The target is ClpS, the adapter protein of the ATP-dependent Clp protease, from Verrucomicrobiota. Its site combines nonpolar and polar side chains from helices and neighboring loops, and the binder is a nanobody.

Target sequence: MTSSSTQSQEKQKVRTATPWSVIVYDDPVNLMAYVTMVLIKIFGYNKSKAETLMLEIHNAGKSIVWAGEKEKAELYVQQLHSYQLQASLEKAD

Starting nanobody: QLQLVESGGGLVQAGGSMRLSCAASRNVIDYIVGWHRQAPGKQRELVAKIFRSSIYYADSVKGRFTISRDNTKNTVYLQMNSLKVEDTAVYYCAAVNMSSGELYWGQGTQVTVSS

Here is the predicted structure of the unmutated complex.
Amino acid sequence: MTSSSTQSQEKQKVRTATPWSVIVYDDPVNLMAYVTMVLIKIFGYNKSKAETLMLEIHNAGKSIVWAGEKEKAELYVQQLHSYQLQASLEKAD
Amino acid sequence: QLQLVESGGGLVQAGGSMRLSCAASRNVIDYIVGWHRQAPGKQRELVAKIFRSSIYYADSVKGRFTISRDNTKNTVYLQMNSLKVEDTAVYYCAAVNMSSGELYWGQGTQVTVSS
Repeated sequence: MTSSSTQSQEKQKVRTATPWSVIVYDDPVNLMAYVTMVLIKIFGYNKSKAETLMLEIHNAGKSIVWAGEKEKAELYVQQLHSYQLQASLEKAD
Repeated sequence: QLQLVESGGGLVQAGGSMRLSCAASRNVIDYIVGWHRQAPGKQRELVAKIFRSSIYYADSVKGRFTISRDNTKNTVYLQMNSLKVEDTAVYYCAAVNMSSGELYWGQGTQVTVSS
């Protein structure tokens, strides 16, 4: 059996990764339209998804904007900080 | 292109004060301008940012640091008071255009706080 489309190793690799959450927080400087643009630019989200996350940040004070492997989550937090957003990393259990 | 040049860093005793300057090569009124810092062995962190009249400070510097700007000189300042050893870091100026998202960094200035 050499079919890669049915390999459980790919599903096991994804399922065994401990997800890390990238959290963005509301702040008084960033305009809502700017936050939306940054989420599109960093994550490649469509406008509708980015606006949904932006509204959650605004209304609830924070939102989990991405989750996955630690090293990539760390990169995203650094990118968000570069765009002047407040962001942090949290291990999901 | 936008160029940013930080200055004003150096050595200072704990409890002292220091002012950093970020000189921009052109007007930055439509940019979010921020100060970031990177301590040895740590990740770069946002310290303060300003857009027009809106200002943000990280909790670790609130009440001690003040960000301001002089649009006639295209310069953003970070006044640092009551400095602590843990404020030791390379301080970087960053600017991002609010409309385009285009991001620019300075080369950094070292701040060293001795006890």

The site includes target loop residues D27 to L31 and Q84 to Q86, with helical residues such as Y34, M37, S82 and Y83. Numbering is sequential along each chain and follows no antibody scheme. All structures and binding effects here come from computation, not experiment. Each round applies swaps to the working design, the best so far.

## Round 1

Problem: Binder G34 in CDR1 grazes target Q84. Binder K49 in CDR2 forms a salt bridge with target D27 and hydrogen bonds to N30 and the Q84 backbone. What does G34T/K49I do?

Solution: Predicted affinity decreases sharply, and the starting design stays. No reliable pose emerges. Isoleucine cannot make lysine's polar bonds, and threonine may crowd target Q84, so either could be responsible.

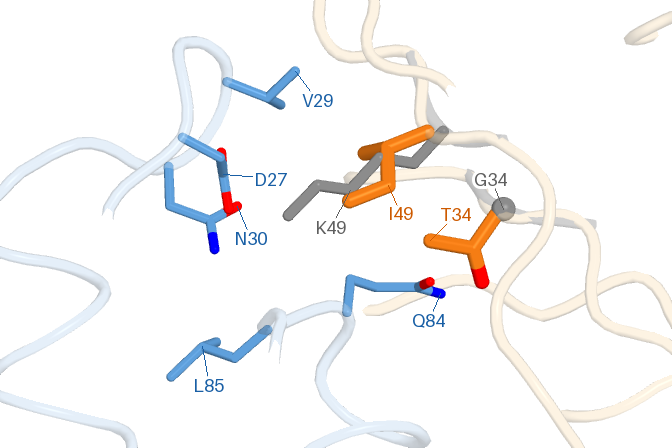
G34T/K49I laid onto the earlier pose near target D27, N30 and Q84, with old side chains gray, new ones orange and target residues blue. Dashes in these pictures mark polar contacts in a single prediction; the text follows the consensus of the predictions, so the two can differ.

## Round 2

Problem: Binder I55 in CDR2 brushes target P28 and V29, while G101 in CDR3 hardly reaches target M37, K41 and Y83. How does I55T/G101L fare?

Solution: It is a far better predicted binder and becomes the working design. T55 remains peripheral, but L101 lies against target Y34, M37, V38 and K41. Covering this largely nonpolar helical patch plausibly helps, although neither swap is tested alone.

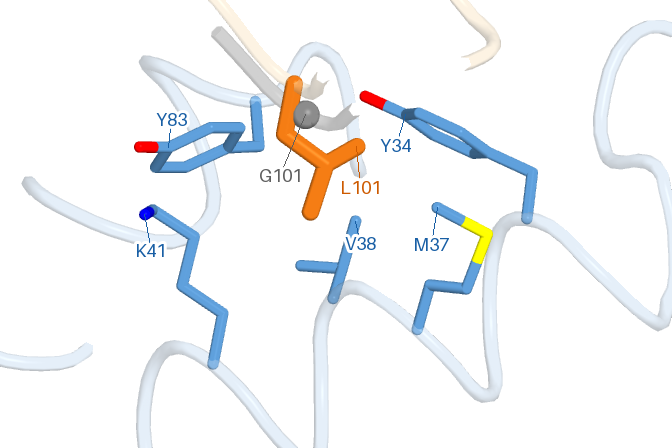
G101L with target Y34, M37, V38 and K41.

## Round 3

Problem: In the binder's CDR3, V96 rests on target Y34, Y83 and Q84, and L103 on target S82 and Y83. What follows from V96N/L103T?

Solution: The variant underperforms in silico and is dropped. N96 hydrogen bonds to target Q84 and the S82 backbone but leaves Y34, while T103 keeps only faint contact. The new bonds apparently fail to repay the lost packing.

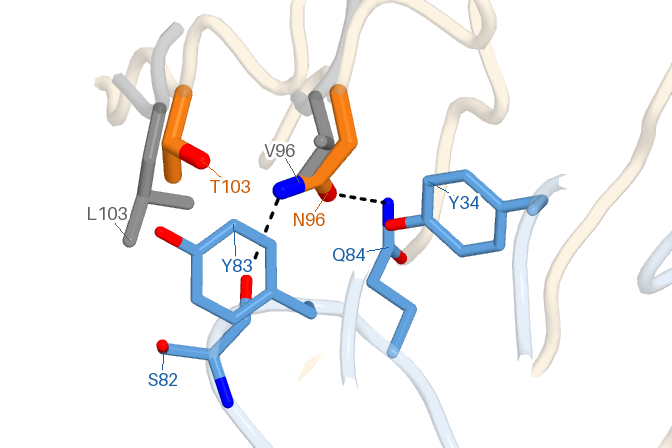
V96N/L103T with target Y34, S82, Y83 and Q84.

## Round 4

Problem: Binder I32 in CDR1 contacts target Y34 and Q84, and binder L101 covers the helical patch. What is the effect of I32S/L101G?

Solution: Predicted affinity is essentially unchanged, and the working design stays. G101 gives up the packing, while S32 loses its own but adds a hydrogen bond to target Q84. That bond may compensate, or L101 may matter less than round 2 suggests.

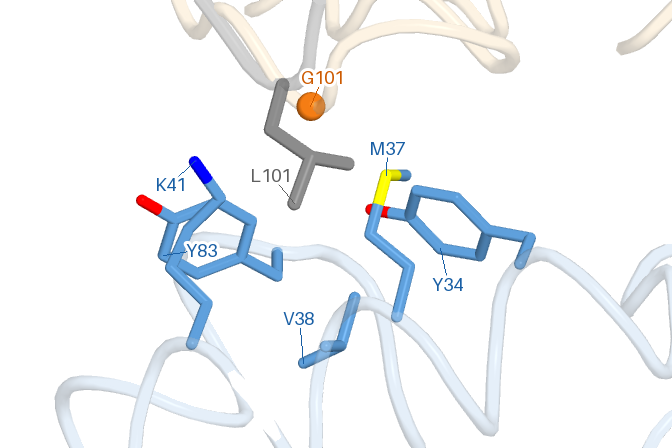
L101G with target Y34, M37, V38 and K41.

## Round 5

Problem: Binder K49 pairs with target D27, and M98 in CDR3 lies against target L31 and Y34. How does K49H/M98F compare?

Solution: It is a much poorer predicted binder and is set aside. With no dependable pose, reasons are tentative: shorter, mostly neutral histidine probably loses the salt bridge, and rigid phenylalanine may not fit where methionine does.

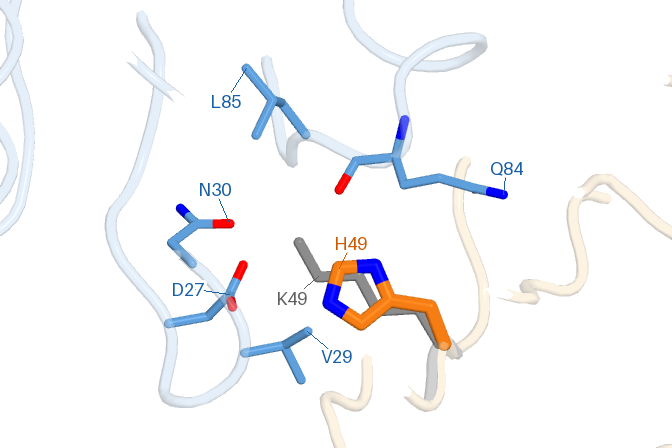
K49H laid onto the earlier pose near target D27, N30 and Q84.

## Round 6

Problem: Binder V96 sits against target Y34, Y83 and Q84, and binder L101 against the helical patch. What happens with V96F/L101G?

Solution: The pair is predicted to diminish binding greatly and is discarded. The model finds no convincing pose. Since L101G is tolerated alongside I32S, the likelier cause is a phenylalanine too bulky for position 96.

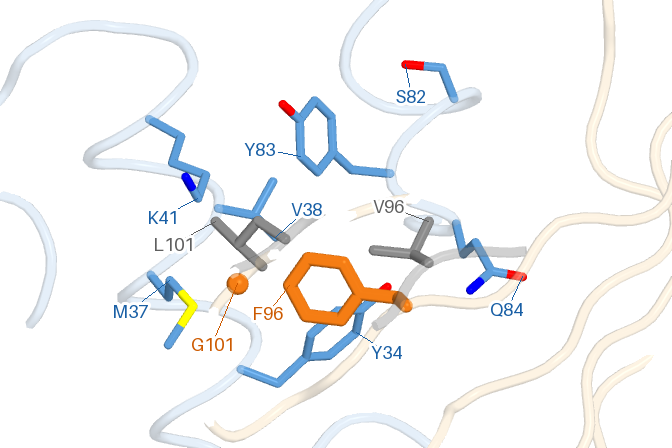
V96F/L101G with target Y34, M37, Y83 and Q84.

## Round 7

Problem: Binder I32 and V96 both touch target Y34 and Q84, and V96 also meets target Y83. Where does I32S/V96L rank?

Solution: It falls far below the working design in silico. L96 keeps valine's partners, S32 trades packing for a hydrogen bond to target Q84, and binder H36 loses its bond to that residue. Leucine's different shape may disturb the surrounding fit.

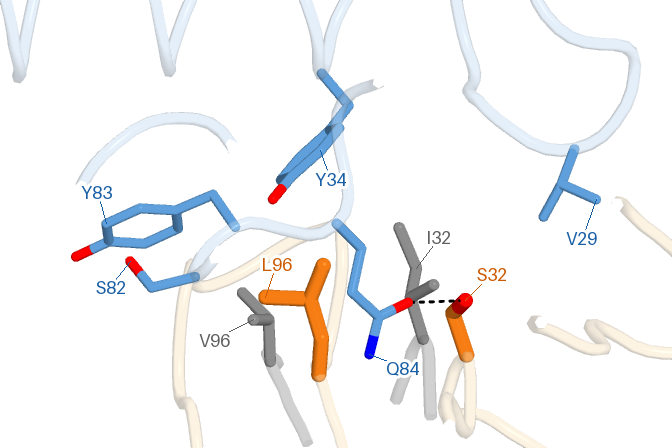
I32S/V96L with target V29, Y34, Y83 and Q84.

## Round 8

Problem: Binder S54 in CDR2 touches target V29, and V96 meets target Y34, Y83 and Q84. What does S54N/V96L do?

Solution: Predicted affinity decreases steeply, so neither swap stays. N54 still touches target V29, while L96 loses target Q84. Two large setbacks now share V96L, which implicates leucine without isolating it.

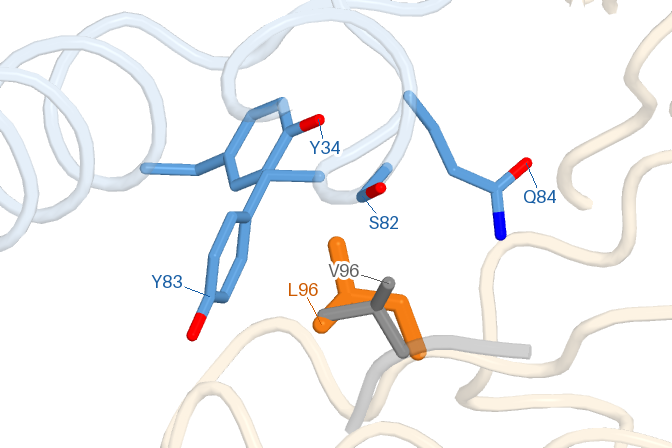
V96L with target Y34, Y83 and Q84.

## Round 9

Problem: Binder L101 covers the helical patch, and L103 leans on target S82 and Y83. How does L101G/L103F perform?

Solution: This poorer predicted binder is not kept. F103 reaches the same residues as leucine, while G101 largely vacates the patch. The ring seems to offer too little in return, and binder I32 and L46 also lose contacts with target Q84.

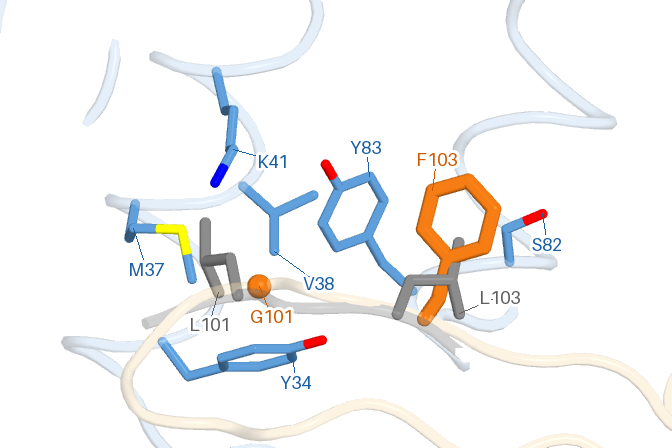
L101G/L103F with target M37, K41, S82 and Y83.

## Round 10

Problem: Binder Y56 in CDR2 rests on target D27 and Q86, and the backbone of A94 in CDR3 hydrogen bonds to target Q84. What comes of Y56L/A94W?

Solution: It underperforms heavily in silico and is dropped. L56 contacts target P28 and Q86. W94 presses against target Q84, which loses its bonds to the binder backbone at 94 and 32. Tryptophan's bulk probably disrupts that network.

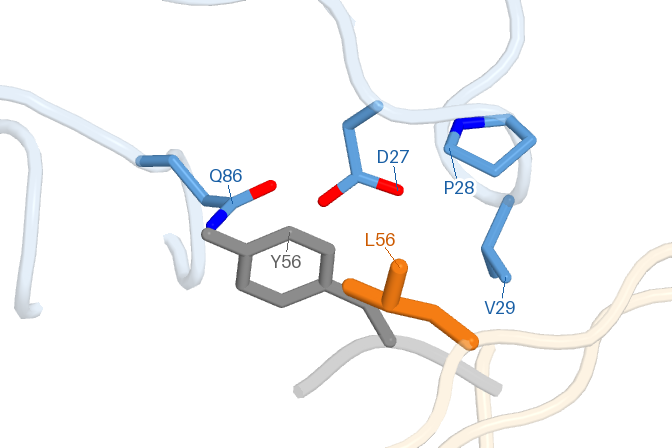
Y56L with target D27, P28 and Q86.

## Round 11

Problem: In CDR3, binder M98 contacts target L31 and Y34, while S99 skims target M37. What does M98V/S99N change?

Solution: Predicted affinity increases, and both swaps join the working design. V98 retains target Y34, and N99 remains marginal. The contacts do not explain the gain, though valine has less flexibility to lose on binding.

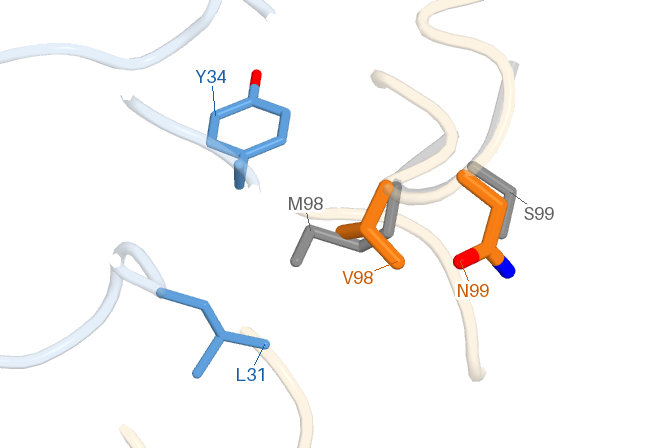
M98V/S99N with target L31 and Y34.

## Round 12

Problem: Binder T55 grazes target P28 and V29, and V96 nestles against target Y34, Y83 and Q84. How does T55L/V96I fare?

Solution: The result is a far poorer predicted binder, and the working design stands. Both positions keep their partners, but binder I32 loses its backbone bond to target Q84. An extra carbon at 96 may be too much, or position 55 may prefer polar threonine, consistent with round 2.

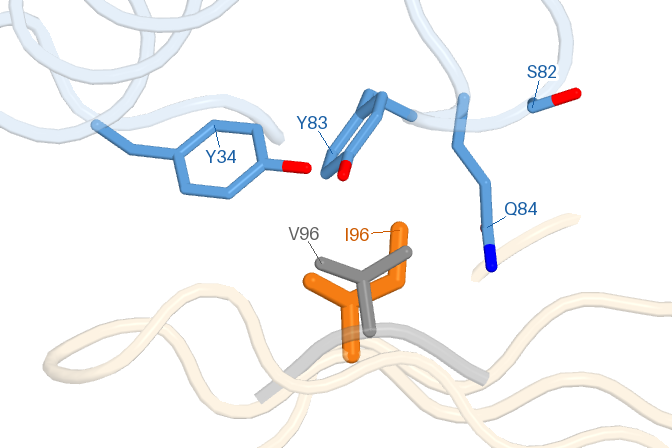
V96I with target Y34, Y83 and Q84.

## Round 13

Problem: Binder I32 touches target Y34 and bonds through its backbone to Q84, while L101 spans target Y34, M37, V38 and K41. What about I32F/L101V?

Solution: These swaps are predicted to diminish binding markedly and are rejected. F32 adds target V29 and L31 but loses the backbone bond, and V101 no longer reaches target Y34 or V38. The ring may displace CDR1, or valine may be too short.

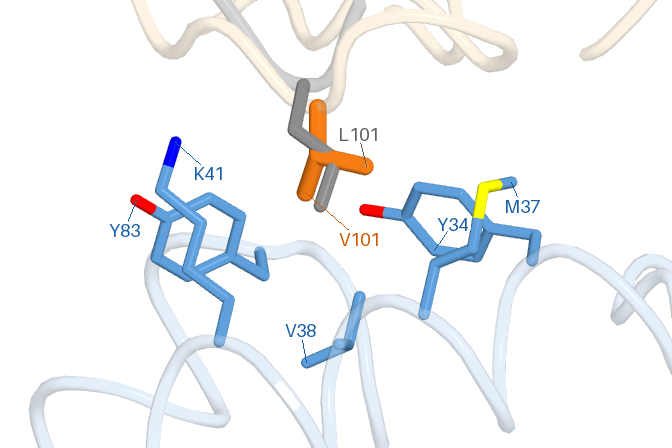
L101V with target Y34, M37, V38 and K41.

## Round 14

Problem: Binder S54 lies beside target V29, and V96 against target Y34, Y83 and Q84. What follows from S54L/V96Q?

Solution: A large decrease in predicted affinity rules it out. L54 keeps target V29, but Q96 loses target Q84, whose other contacts rearrange. A longer, polar side chain likely suits this snug spot poorly.

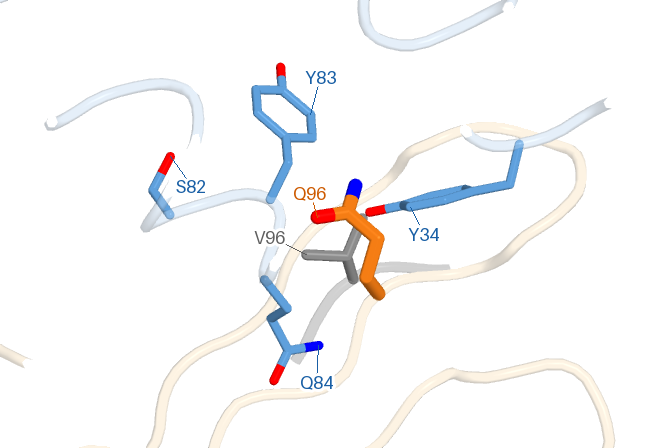
V96Q with target Y34, Y83 and Q84.

## Round 15

Problem: Binder G34 and N99 make only glancing contact with target Q84 and M37, respectively. What is the effect of G34N/N99F?

Solution: The variant underperforms severely in silico and is discarded. It has no reliable pose, like the other replacement of binder G34 in round 1. Perhaps no side chain fits there, although both rounds include another swap.

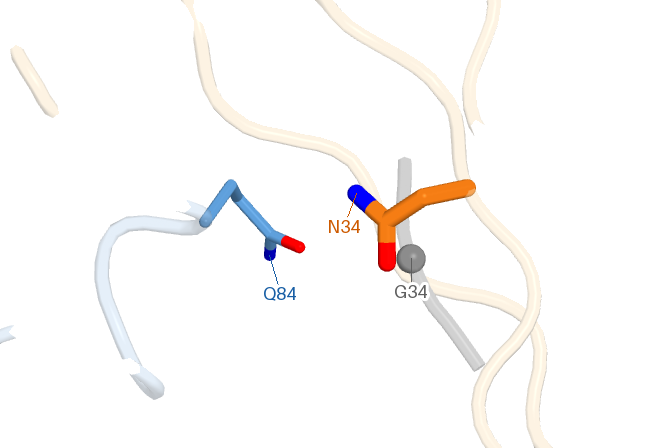
G34N with target Q84.

## Round 16

Problem: Binder Y56 contacts target D27 and Q86, and L103 contacts target S82 and Y83. How does Y56S/L103Q compare?

Solution: It is predicted to boost binding and becomes the working design. S56 keeps only target D27. Q103 preserves leucine's packing and hydrogen bonds to both the side chain and backbone of target S82. Adding bonds without sacrificing packing is a plausible reason, though Y56S may contribute.

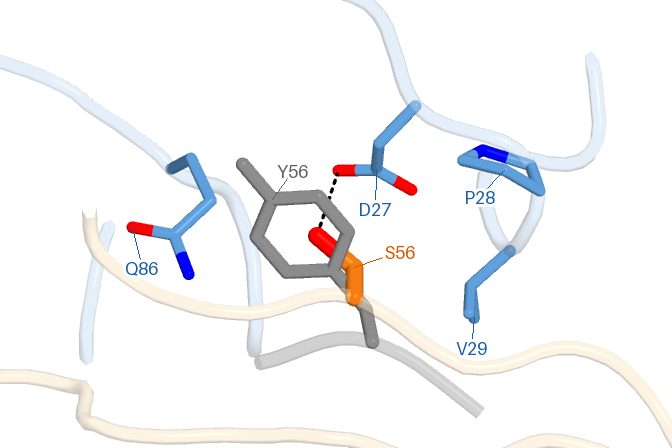
Y56S with target D27, P28 and Q86.

## Round 17

Problem: Binder K49 bonds with target D27, N30 and the Q84 backbone, and Q103 with target S82. What does K49H/Q103L do?

Solution: Predicted affinity decreases, so the working design stays. H49 replaces the salt bridge to target D27 with a hydrogen bond and loses N30, while L103 packs without bonding to target S82. Both polar losses probably count.

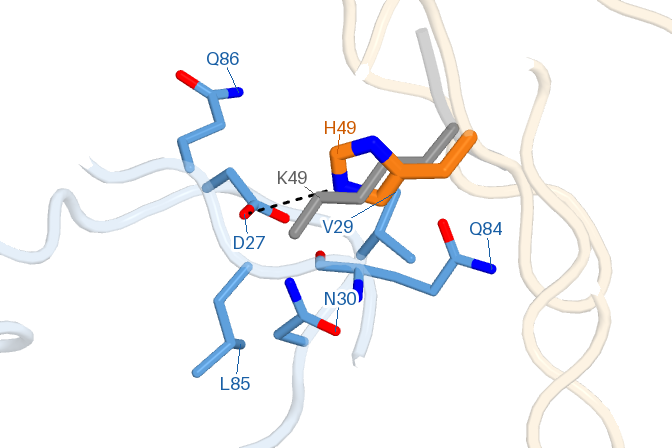
K49H with target D27, N30 and Q84.

## The resulting design

The best design comes from round 16. It carries I55T/Y56S/M98V/S99N/G101L/L103Q and far outperforms the start in silico, with a confidently modelled interface.

Final nanobody: QLQLVESGGGLVQAGGSMRLSCAASRNVIDYIVGWHRQAPGKQRELVAKIFRSSTSYADSVKGRFTISRDNTKNTVYLQMNSLKVEDTAVYYCAAVNVNSLEQYWGQGTQVTVSS

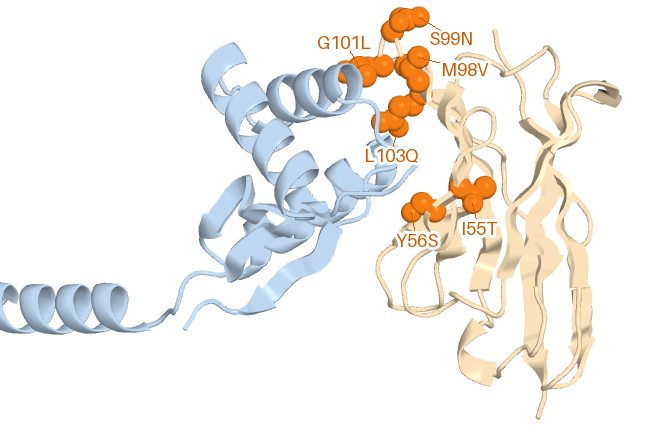
The whole final complex, target pale blue and binder pale orange, with side chains that differ from the start as orange spheres.

Because the swaps come in pairs, preferences at single positions are inferences. The predictions favor a binder with lysine at 49 to pair with target D27, and compact valine at 96 against target Y34, Y83 and Q84. They also favor keeping target Q84 hydrogen bonded to the binder backbone at 32 and 94. More tentatively, they support leucine at 101 over the helical patch, glutamine at 103 beside target S82, valine at 98 on target Y34, and small polar residues at 54 to 56.

The predictions argue against removing the binder's charge at 49, putting larger or polar side chains at 96, and adding bulk at 32, 34 or 94, where room around target Q84 appears scarce.